# Changing a minibinder against a DUF3168 protein

Target, a DUF3168 domain-containing protein from Sphingomonadales (possibly a single domain of it): MTLDDFTTTIADAIKSDPEFRSMDMPFHLGIPPADQAGKPMVPCVTLDGLLCIDDKIGTWTGNLNLWGDDMSLSFIQLSQRFLRILDGTSIVQTSGFLSRPEPENAINRSLYPVRFYITA

Starting binder, 68 residues: MENIAKRVFDIHDEGLSPKEFVERVEELLEETKEELRRSSDPEDRAQYRRDIAFLEMMISDLKEKHGL

Folding the sequences together gives this model.
Amino acid sequence: MTLDDFTTTIADAIKSDPEFRSMDMPFHLGIPPADQAGKPMVPCVTLDGLLCIDDKIGTWTGNLNLWGDDMSLSFIQLSQRFLRILDGTSIVQTSGFLSRPEPENAINRSLYPVRFYITA
Amino acid sequence: MENIAKRVFDIHDEGLSPKEFVERVEELLEETKEELRRSSDPEDRAQYRRDIAFLEMMISDLKEKHGL
Repeated sequence: MTLDDFTTTIADAIKSDPEFRSMDMPFHLGIPPADQAGKPMVPCVTLDGLLCIDDKIGTWTGNLNLWGDDMSLSFIQLSQRFLRILDGTSIVQTSGFLSRPEPENAINRSLYPVRFYITA
Repeated sequence: MENIAKRVFDIHDEGLSPKEFVERVEELLEETKEELRRSSDPEDRAQYRRDIAFLEMMISDLKEKHGL
């Protein structure tokens, strides 16, 4: 498993989910890209905070983030759905997510601490 | 059904050598293959097949990396 294989598998899992597919949910490294006016383009999924904790086995940690402009409980329901998507992949371990809203910017975020393998 | 990546992390947390880790993951692979053989639910069987593919790739990669 390379990092490209990992990110491709996550992207494919997102596209395979009927709800995330209907939203045309993009997947990016780093932070959400901005539009021409400098506004973050949401909804999206991002991967950041990458750290190799064991190079012999290829054990890594990082954060998957679900970003949106929905400040309601519907965003928490979507975040629970993404947790189930991740659990079904076999390739990533997470125990849940943290709610990180930015109401002054009308931006919502759920952060998923993850562990995974980059073995090749 | 417990997440296979979590089971692999529990093995990793034992602090094994790469060779010992691969041997333990090979045992988990055989257990997972047995669970697939016993399963009749199509969704469970699909999940076991994904789990098996992940474990096989990990074993192959680490054997190549460490000359096992």

The target site includes strand residues Asp54, Thr59 and Arg115–Tyr117, helical Asp87 and Gly88, and loop residues Met1, Asp55–Ile57, Ser90–Gln93 and Thr119. The binder meets it mainly with helices 1 and 3. All structures and outcomes here are model predictions, not experimental measurements.

## The face around target Tyr117

Round 1 makes Met58→Leu in binder helix 3, where methionine packs against target Tyr117. The variant is predicted to enhance affinity and becomes the best design so far. Leucine keeps the contact, and binder Phe54 now reaches Tyr117 too. A branched, less flexible side chain may settle more readily against the ring.

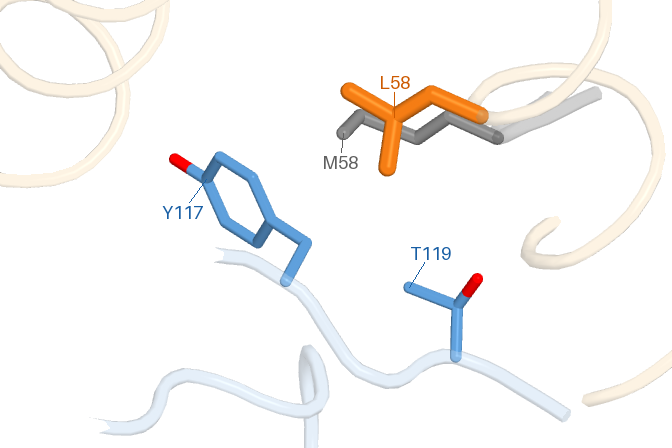
Met58→Leu beside target Tyr117 and Thr119, with the old side chain gray, the new one orange and target residues blue. Here and below, any dashes link polar atoms that lie close in one sampled model; the discussion ignores those that don't recur across predictions.

Round 2 pairs Phe9→Trp in helix 1 with Asp61→Met in helix 3. Phe9 lies against target Thr59, Gln93 and Arg115–Tyr117, while Asp61 hydrogen-bonds to target Thr119 and the Met1 backbone. Placed in the best design so far, the pair sharply weakens predicted binding. No reliable bound arrangement emerges. Tryptophan may be too bulky, and methionine cannot replace aspartate's hydrogen bonds; either could be responsible.

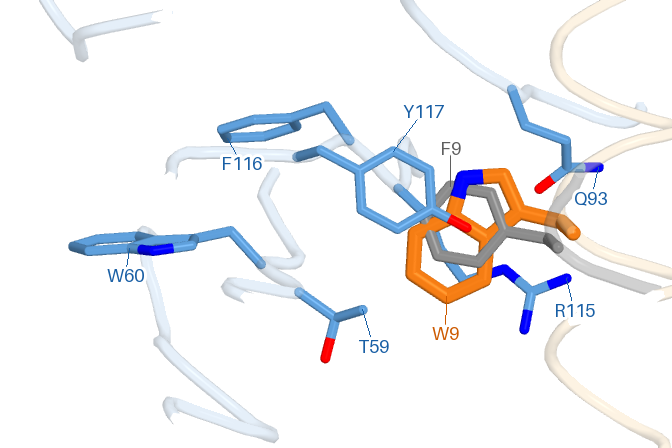
Phe9→Trp among target Thr59, Gln93, Arg115, Phe116 and Tyr117.

## Target Gly88 and Ser90

Round 3 tries Gln47→Met in helix 3, whose glutamine hydrogen-bonds to target Ser90 and the Gly88 backbone. Following the change, modelled binding is greatly reduced. Methionine only grazes Ser90, and binder Arg50 also loses its bond to Gly88. This patch seems to need a polar tip.

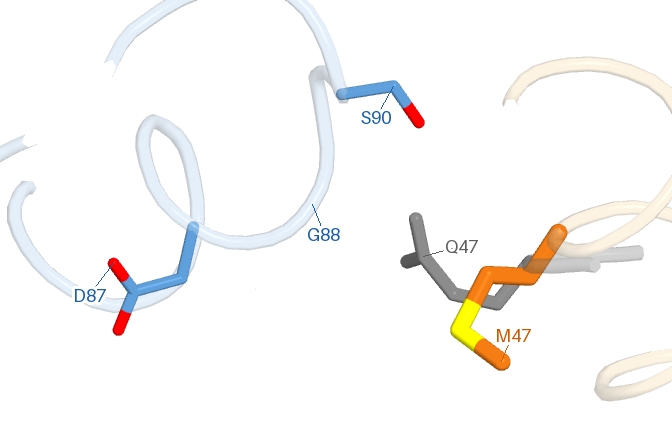
Gln47→Met near target Asp87, Gly88 and Ser90.

Round 4 combines Asp13→Asn, at a salt bridge from helix 1 to target Arg115, with Asp51→Asn, where both side chain and backbone bond to target Ser90. In brief, the prediction is much worse. Asn13 hardly reaches Arg115, and Asn51 keeps only the side-chain bond. Losing the salt bridge is a plausible cause, but the two changes cannot be separated.

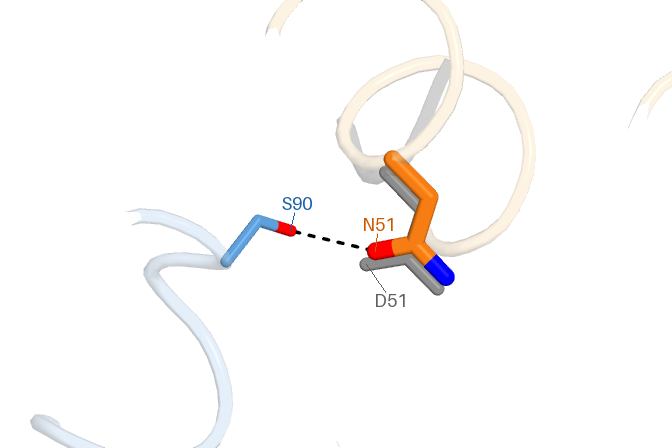
Asp51→Asn beside target Ser90.

## Around target Ile57

Round 5 makes Pro18→Leu in helix 2 and Leu62→Pro in helix 3. Both original residues touch target Ile57, and Leu62 also meets target Thr119. The variant is predicted to lower affinity severely, and the binder finds no dependable placement. Proline, lacking a backbone NH, probably disrupts helix 3, though Leu18 may contribute.

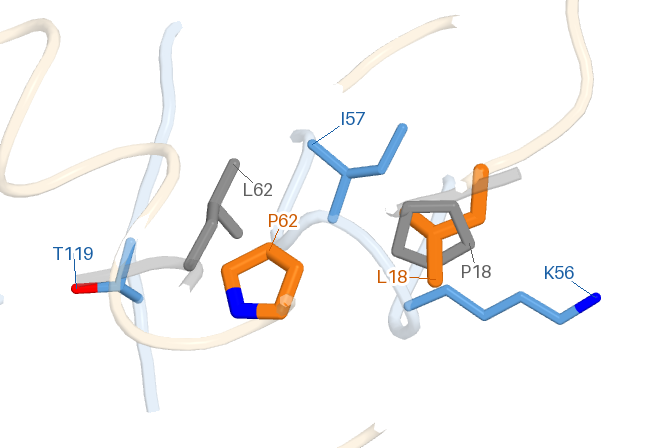
Leu62→Pro and Pro18→Leu near target Lys56, Ile57 and Thr119.

Round 6 tries Phe21→Tyr in helix 2, a ring resting on target Ile57 and Tyr117. In the best design so far, it shifts computed binding unfavorably. The hydroxyl bonds to Tyr117, but packing there is lost, as are binder contacts with target Ser90, Val92 and Thr119. Accommodating the hydroxyl may nudge the binder out of position.

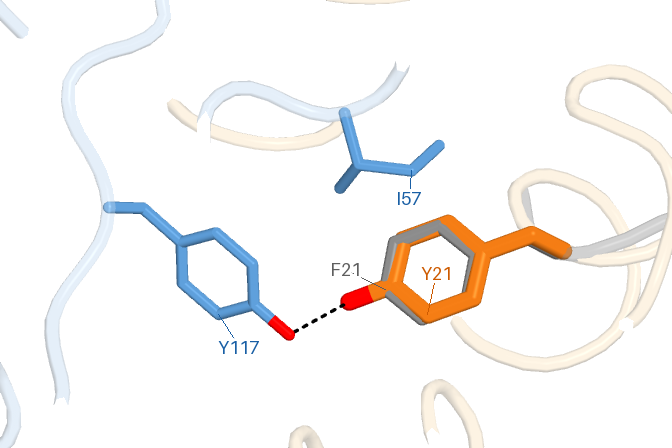
Phe21→Tyr with target Ile57 and Tyr117.

Round 7 makes Leu62→Met, replacing the leucine that spans target Ile57 and Thr119. Following this change, predicted binding is reduced. Methionine touches only Ile57, and binder Pro18 loses its hold on that residue. Leucine's branched shape seems to fill the space better.

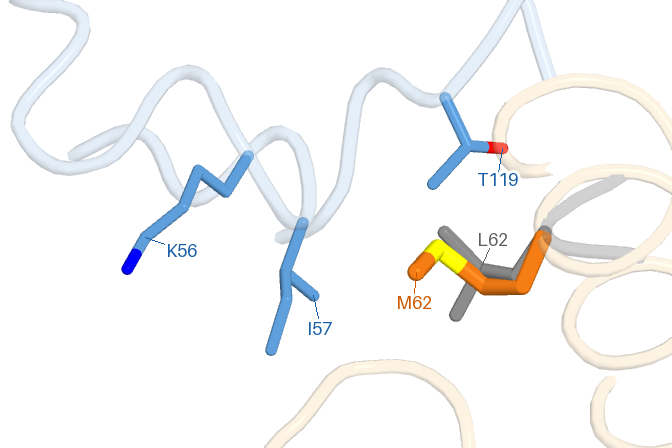
Leu62→Met near target Lys56, Ile57 and Thr119.

## The target's loops and neighboring strands

Round 8 joins Ala5→Gln in helix 1 with Lys65→Gln in helix 3. Ala5 sits against target Val92 and Gln93, and Lys65 bonds to the target Asp55 backbone. Summed up, the prediction is far worse. Gln5 spreads across target Ser90–Gln93 and bonds to the Ser90 backbone, but binder Asn3, Lys6 and Asp51 lose contacts, and Gln65 only brushes Asp55. Crowding at position 5 and the lost lysine bond could both matter.

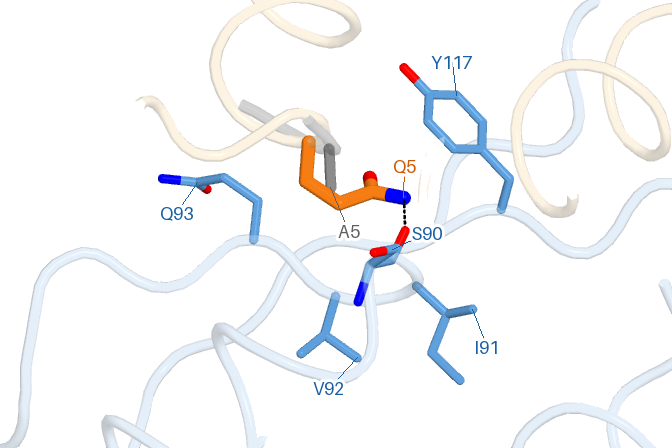
Ala5→Gln against target Ser90, Ile91, Val92 and Gln93.

Round 9 makes Phe9→Met and His12→Lys in helix 1. Phe9 covers the target's Arg115–Tyr117 strand; His12 bonds to target Asp54 and Thr59 and touches Ile57. The variant is expected to lower affinity drastically, with no trustworthy complex forming. Replacing two neighboring rings with flexible chains may remove too much support at once.

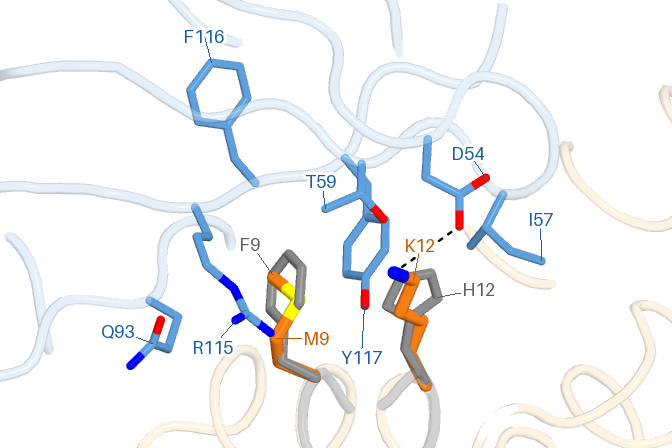
Phe9→Met and His12→Lys facing target Asp54, Ile57, Thr59 and Tyr117.

Round 10 tries Met57→Tyr in helix 3, where methionine leans on target Met1. Placed in the best design so far, it weakens modelled binding. Tyrosine retains that contact and adds a hydrogen bond to target Asp5, so the contacts do not explain the decline.

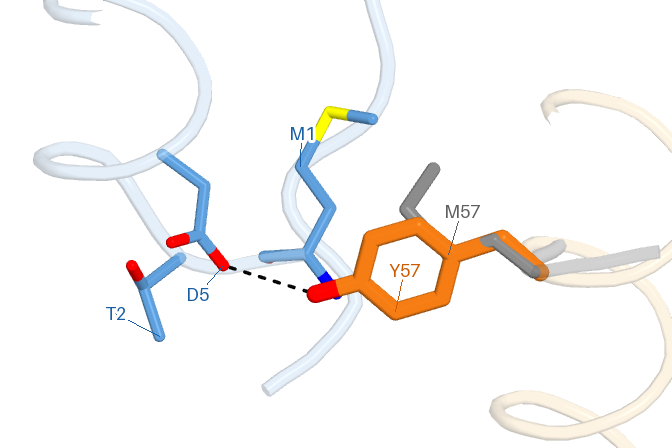
Met57→Tyr near target Met1, Thr2 and Asp5.

Round 11 makes Gln47→Thr, at the glutamine linking target Gly88 and Ser90. After the change, predicted binding is reduced. Threonine scarcely reaches Ser90 and makes neither hydrogen bond. Read with Gln47→Met, this suggests the position needs both length and polarity.

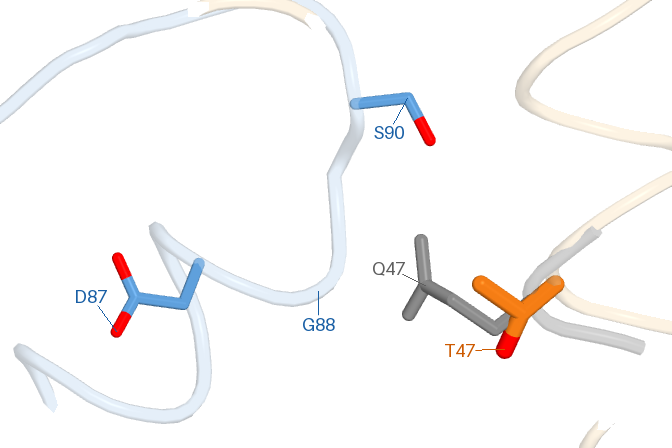
Gln47→Thr near target Asp87, Gly88 and Ser90.

Round 12 tries Lys65→Ile, replacing the lysine bonded to the target Asp55 backbone. In a word, the prediction is worse. Isoleucine rests on target Thr119 instead, binder Leu62 loses that contact, and binder His12 and Pro18 leave target Ile57. As with glutamine here, the lost bond to Asp55 is a likely cost.

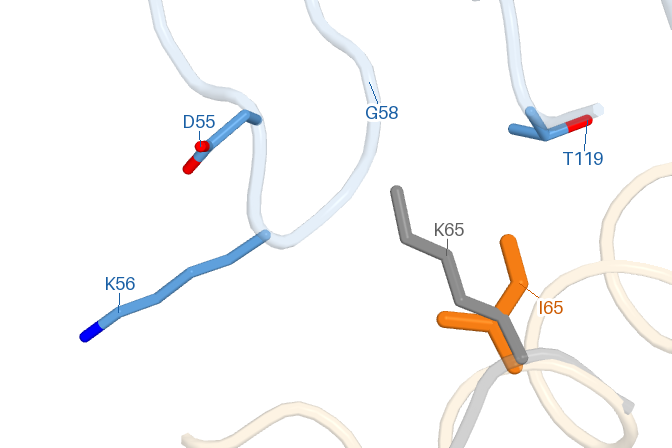
Lys65→Ile among target Asp55, Lys56 and Thr119.

## Target Asp54–Thr59 and Val92–Gln93

Round 13 pairs His12→Lys with Pro18→Val. His12 bonds to target Asp54 and Thr59, and both residues touch target Ile57. The variant is predicted to enhance affinity and becomes the best design so far, carrying Leu58 with it. Both new side chains only skim the target, but binder Lys65 gains a salt bridge to target Asp55. Added positive charge near two aspartates may help, although neither change can be credited alone. Lys12 is evidently acceptable in this setting, which casts suspicion on Met9 in round 9.

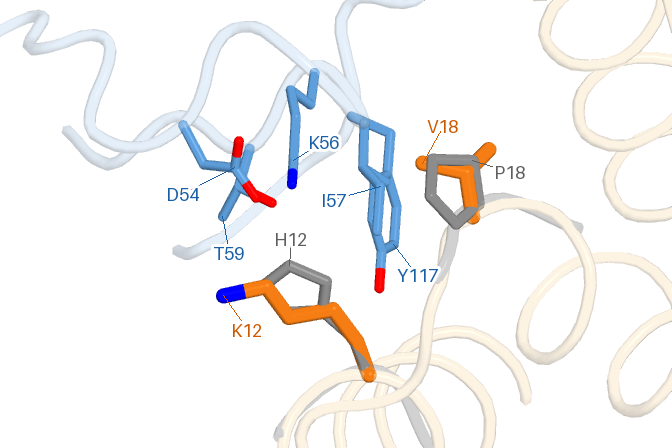
His12→Lys and Pro18→Val near target Asp54, Lys56, Ile57 and Thr59.

Round 14 makes Ala5→Met, at the small side chain facing target Val92 and Gln93. In the new best design, it shifts computed binding unfavorably. Methionine reaches further, to target Ser90, Ile91 and Tyr117, but binder Asn3, Lys6 and Asp51 lose the same contacts as with Gln5. Extra bulk probably crowds this spot.

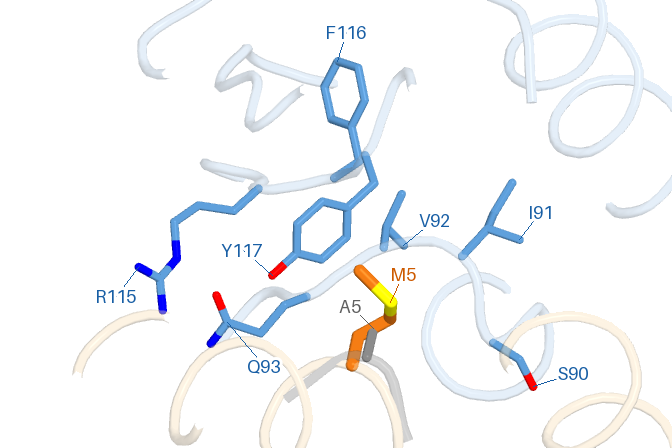
Ala5→Met among target Ser90–Gln93 and Tyr117.

Round 15 combines Phe9→Met, at the ring covering target Arg115–Tyr117, with His66→Tyr, at a helix 3 residue that touches target Lys56 and bonds to its backbone. Following these changes, predicted binding is reduced. Met9 gains a backbone bond to Tyr117 but loses target Phe116, and Tyr66 keeps the bond without the packing. A salt bridge forms between binder Lys12 and target Asp54, while that from Lys65 to Asp55 disappears. Poorer packing at either position may be the cause.

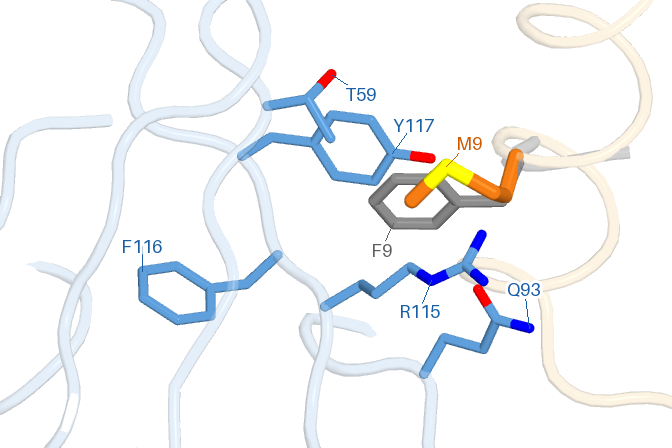
Phe9→Met among target Thr59, Gln93, Arg115, Phe116 and Tyr117.

## Target Ser90 and Ile91

Round 16 tries Asp51→Tyr, at the aspartate doubly bonded to target Ser90. Put briefly, the prediction is much worse. Tyrosine lies against Ser90 without either bond, and binder Gln47 and Arg50 lose contacts with target Gly88. The large ring likely disturbs this polar cluster.

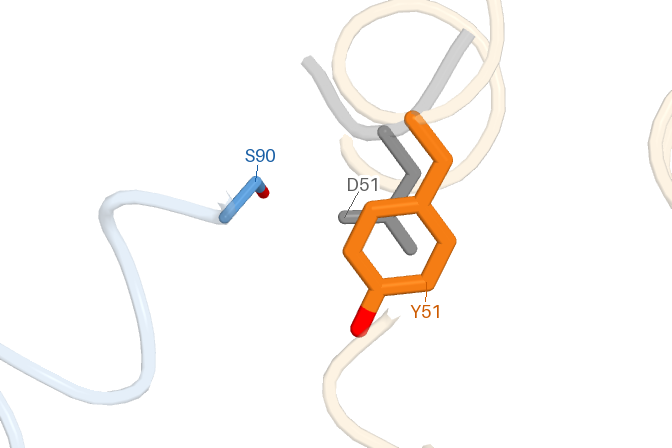
Asp51→Tyr beside target Ser90.

Round 17 makes Phe54→Ala in helix 3, removing a ring that touches target Met1, Ser90, Ile91 and Tyr117. The variant is predicted to roughly preserve affinity and is not carried forward. Alanine touches only Ser90, so the ring's broad contact apparently adds little overall.

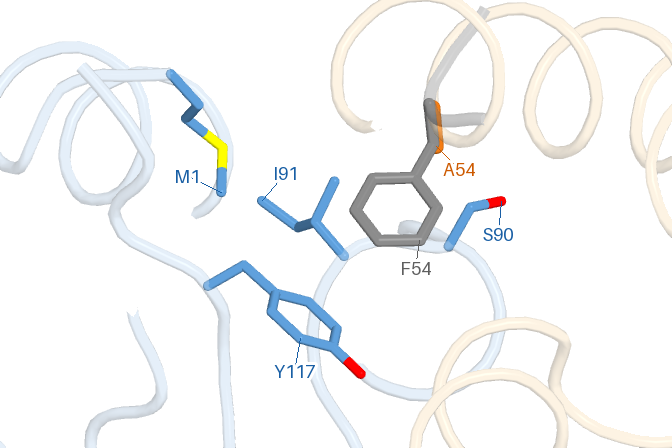
Phe54→Ala near target Met1, Ser90, Ile91 and Tyr117.

Round 18 combines Ala5→Met, facing target Val92 and Gln93, with Phe54→Ala, at the ring over target Ser90, Ile91 and Tyr117. Together they leave modelled binding about where it is, and the best design so far stands. Met5 reaches Ile91 and Tyr117, both vacated by the ring. Since Met5 alone is unfavorable, removing Phe54 plausibly makes room for it.

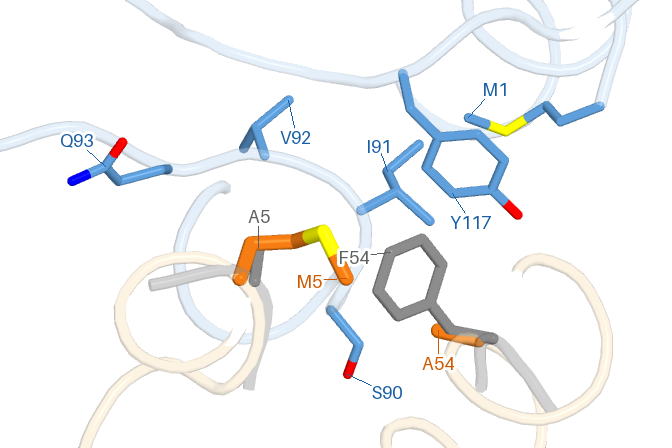
Ala5→Met and Phe54→Ala around target Ser90–Gln93 and Tyr117.

## What this target wants

The best design overall carries Met58→Leu, His12→Lys and Pro18→Val. It is predicted to bind far better than the starting design, with a confidently modelled interface.

Final binder: MENIAKRVFDIKDEGLSVKEFVERVEELLEETKEELRRSSDPEDRAQYRRDIAFLEMLISDLKEKHGL

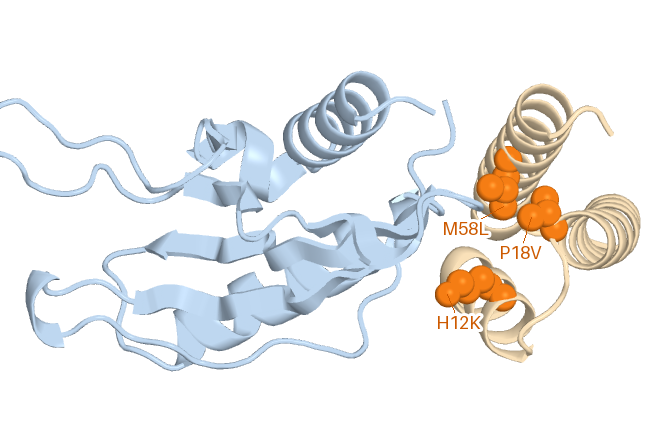
The final complex, with the target pale blue, the binder pale orange and side chains that differ from the start as orange spheres.

The predictions favor a hydrophobic center over target Tyr117 and Ile57, built from binder Phe21, Leu58 and Leu62. Binder Phe9 also appears important, though it is only ever changed alongside another residue. Position 54 tolerates alanine, and position 5 is best kept small unless room is made there.

Around that center, they favor polar side chains of the right reach: binder Gln47 and Asp51 for target Gly88 and Ser90, and Lys65 for target Asp55. Lys12 and Val18 are supported as a pair. Binder Asp13, facing target Arg115, and Asp61, facing target Met1 and Thr119, look worth keeping, on evidence from paired changes only.

The predictions disfavor replacing those hydrogen-bonding side chains with hydrophobic or shorter ones, putting tyrosine at binder positions 21, 51 or 57, and probably placing proline within helix 3. An added contact is no guarantee of better predicted binding, especially when neighboring residues lose theirs.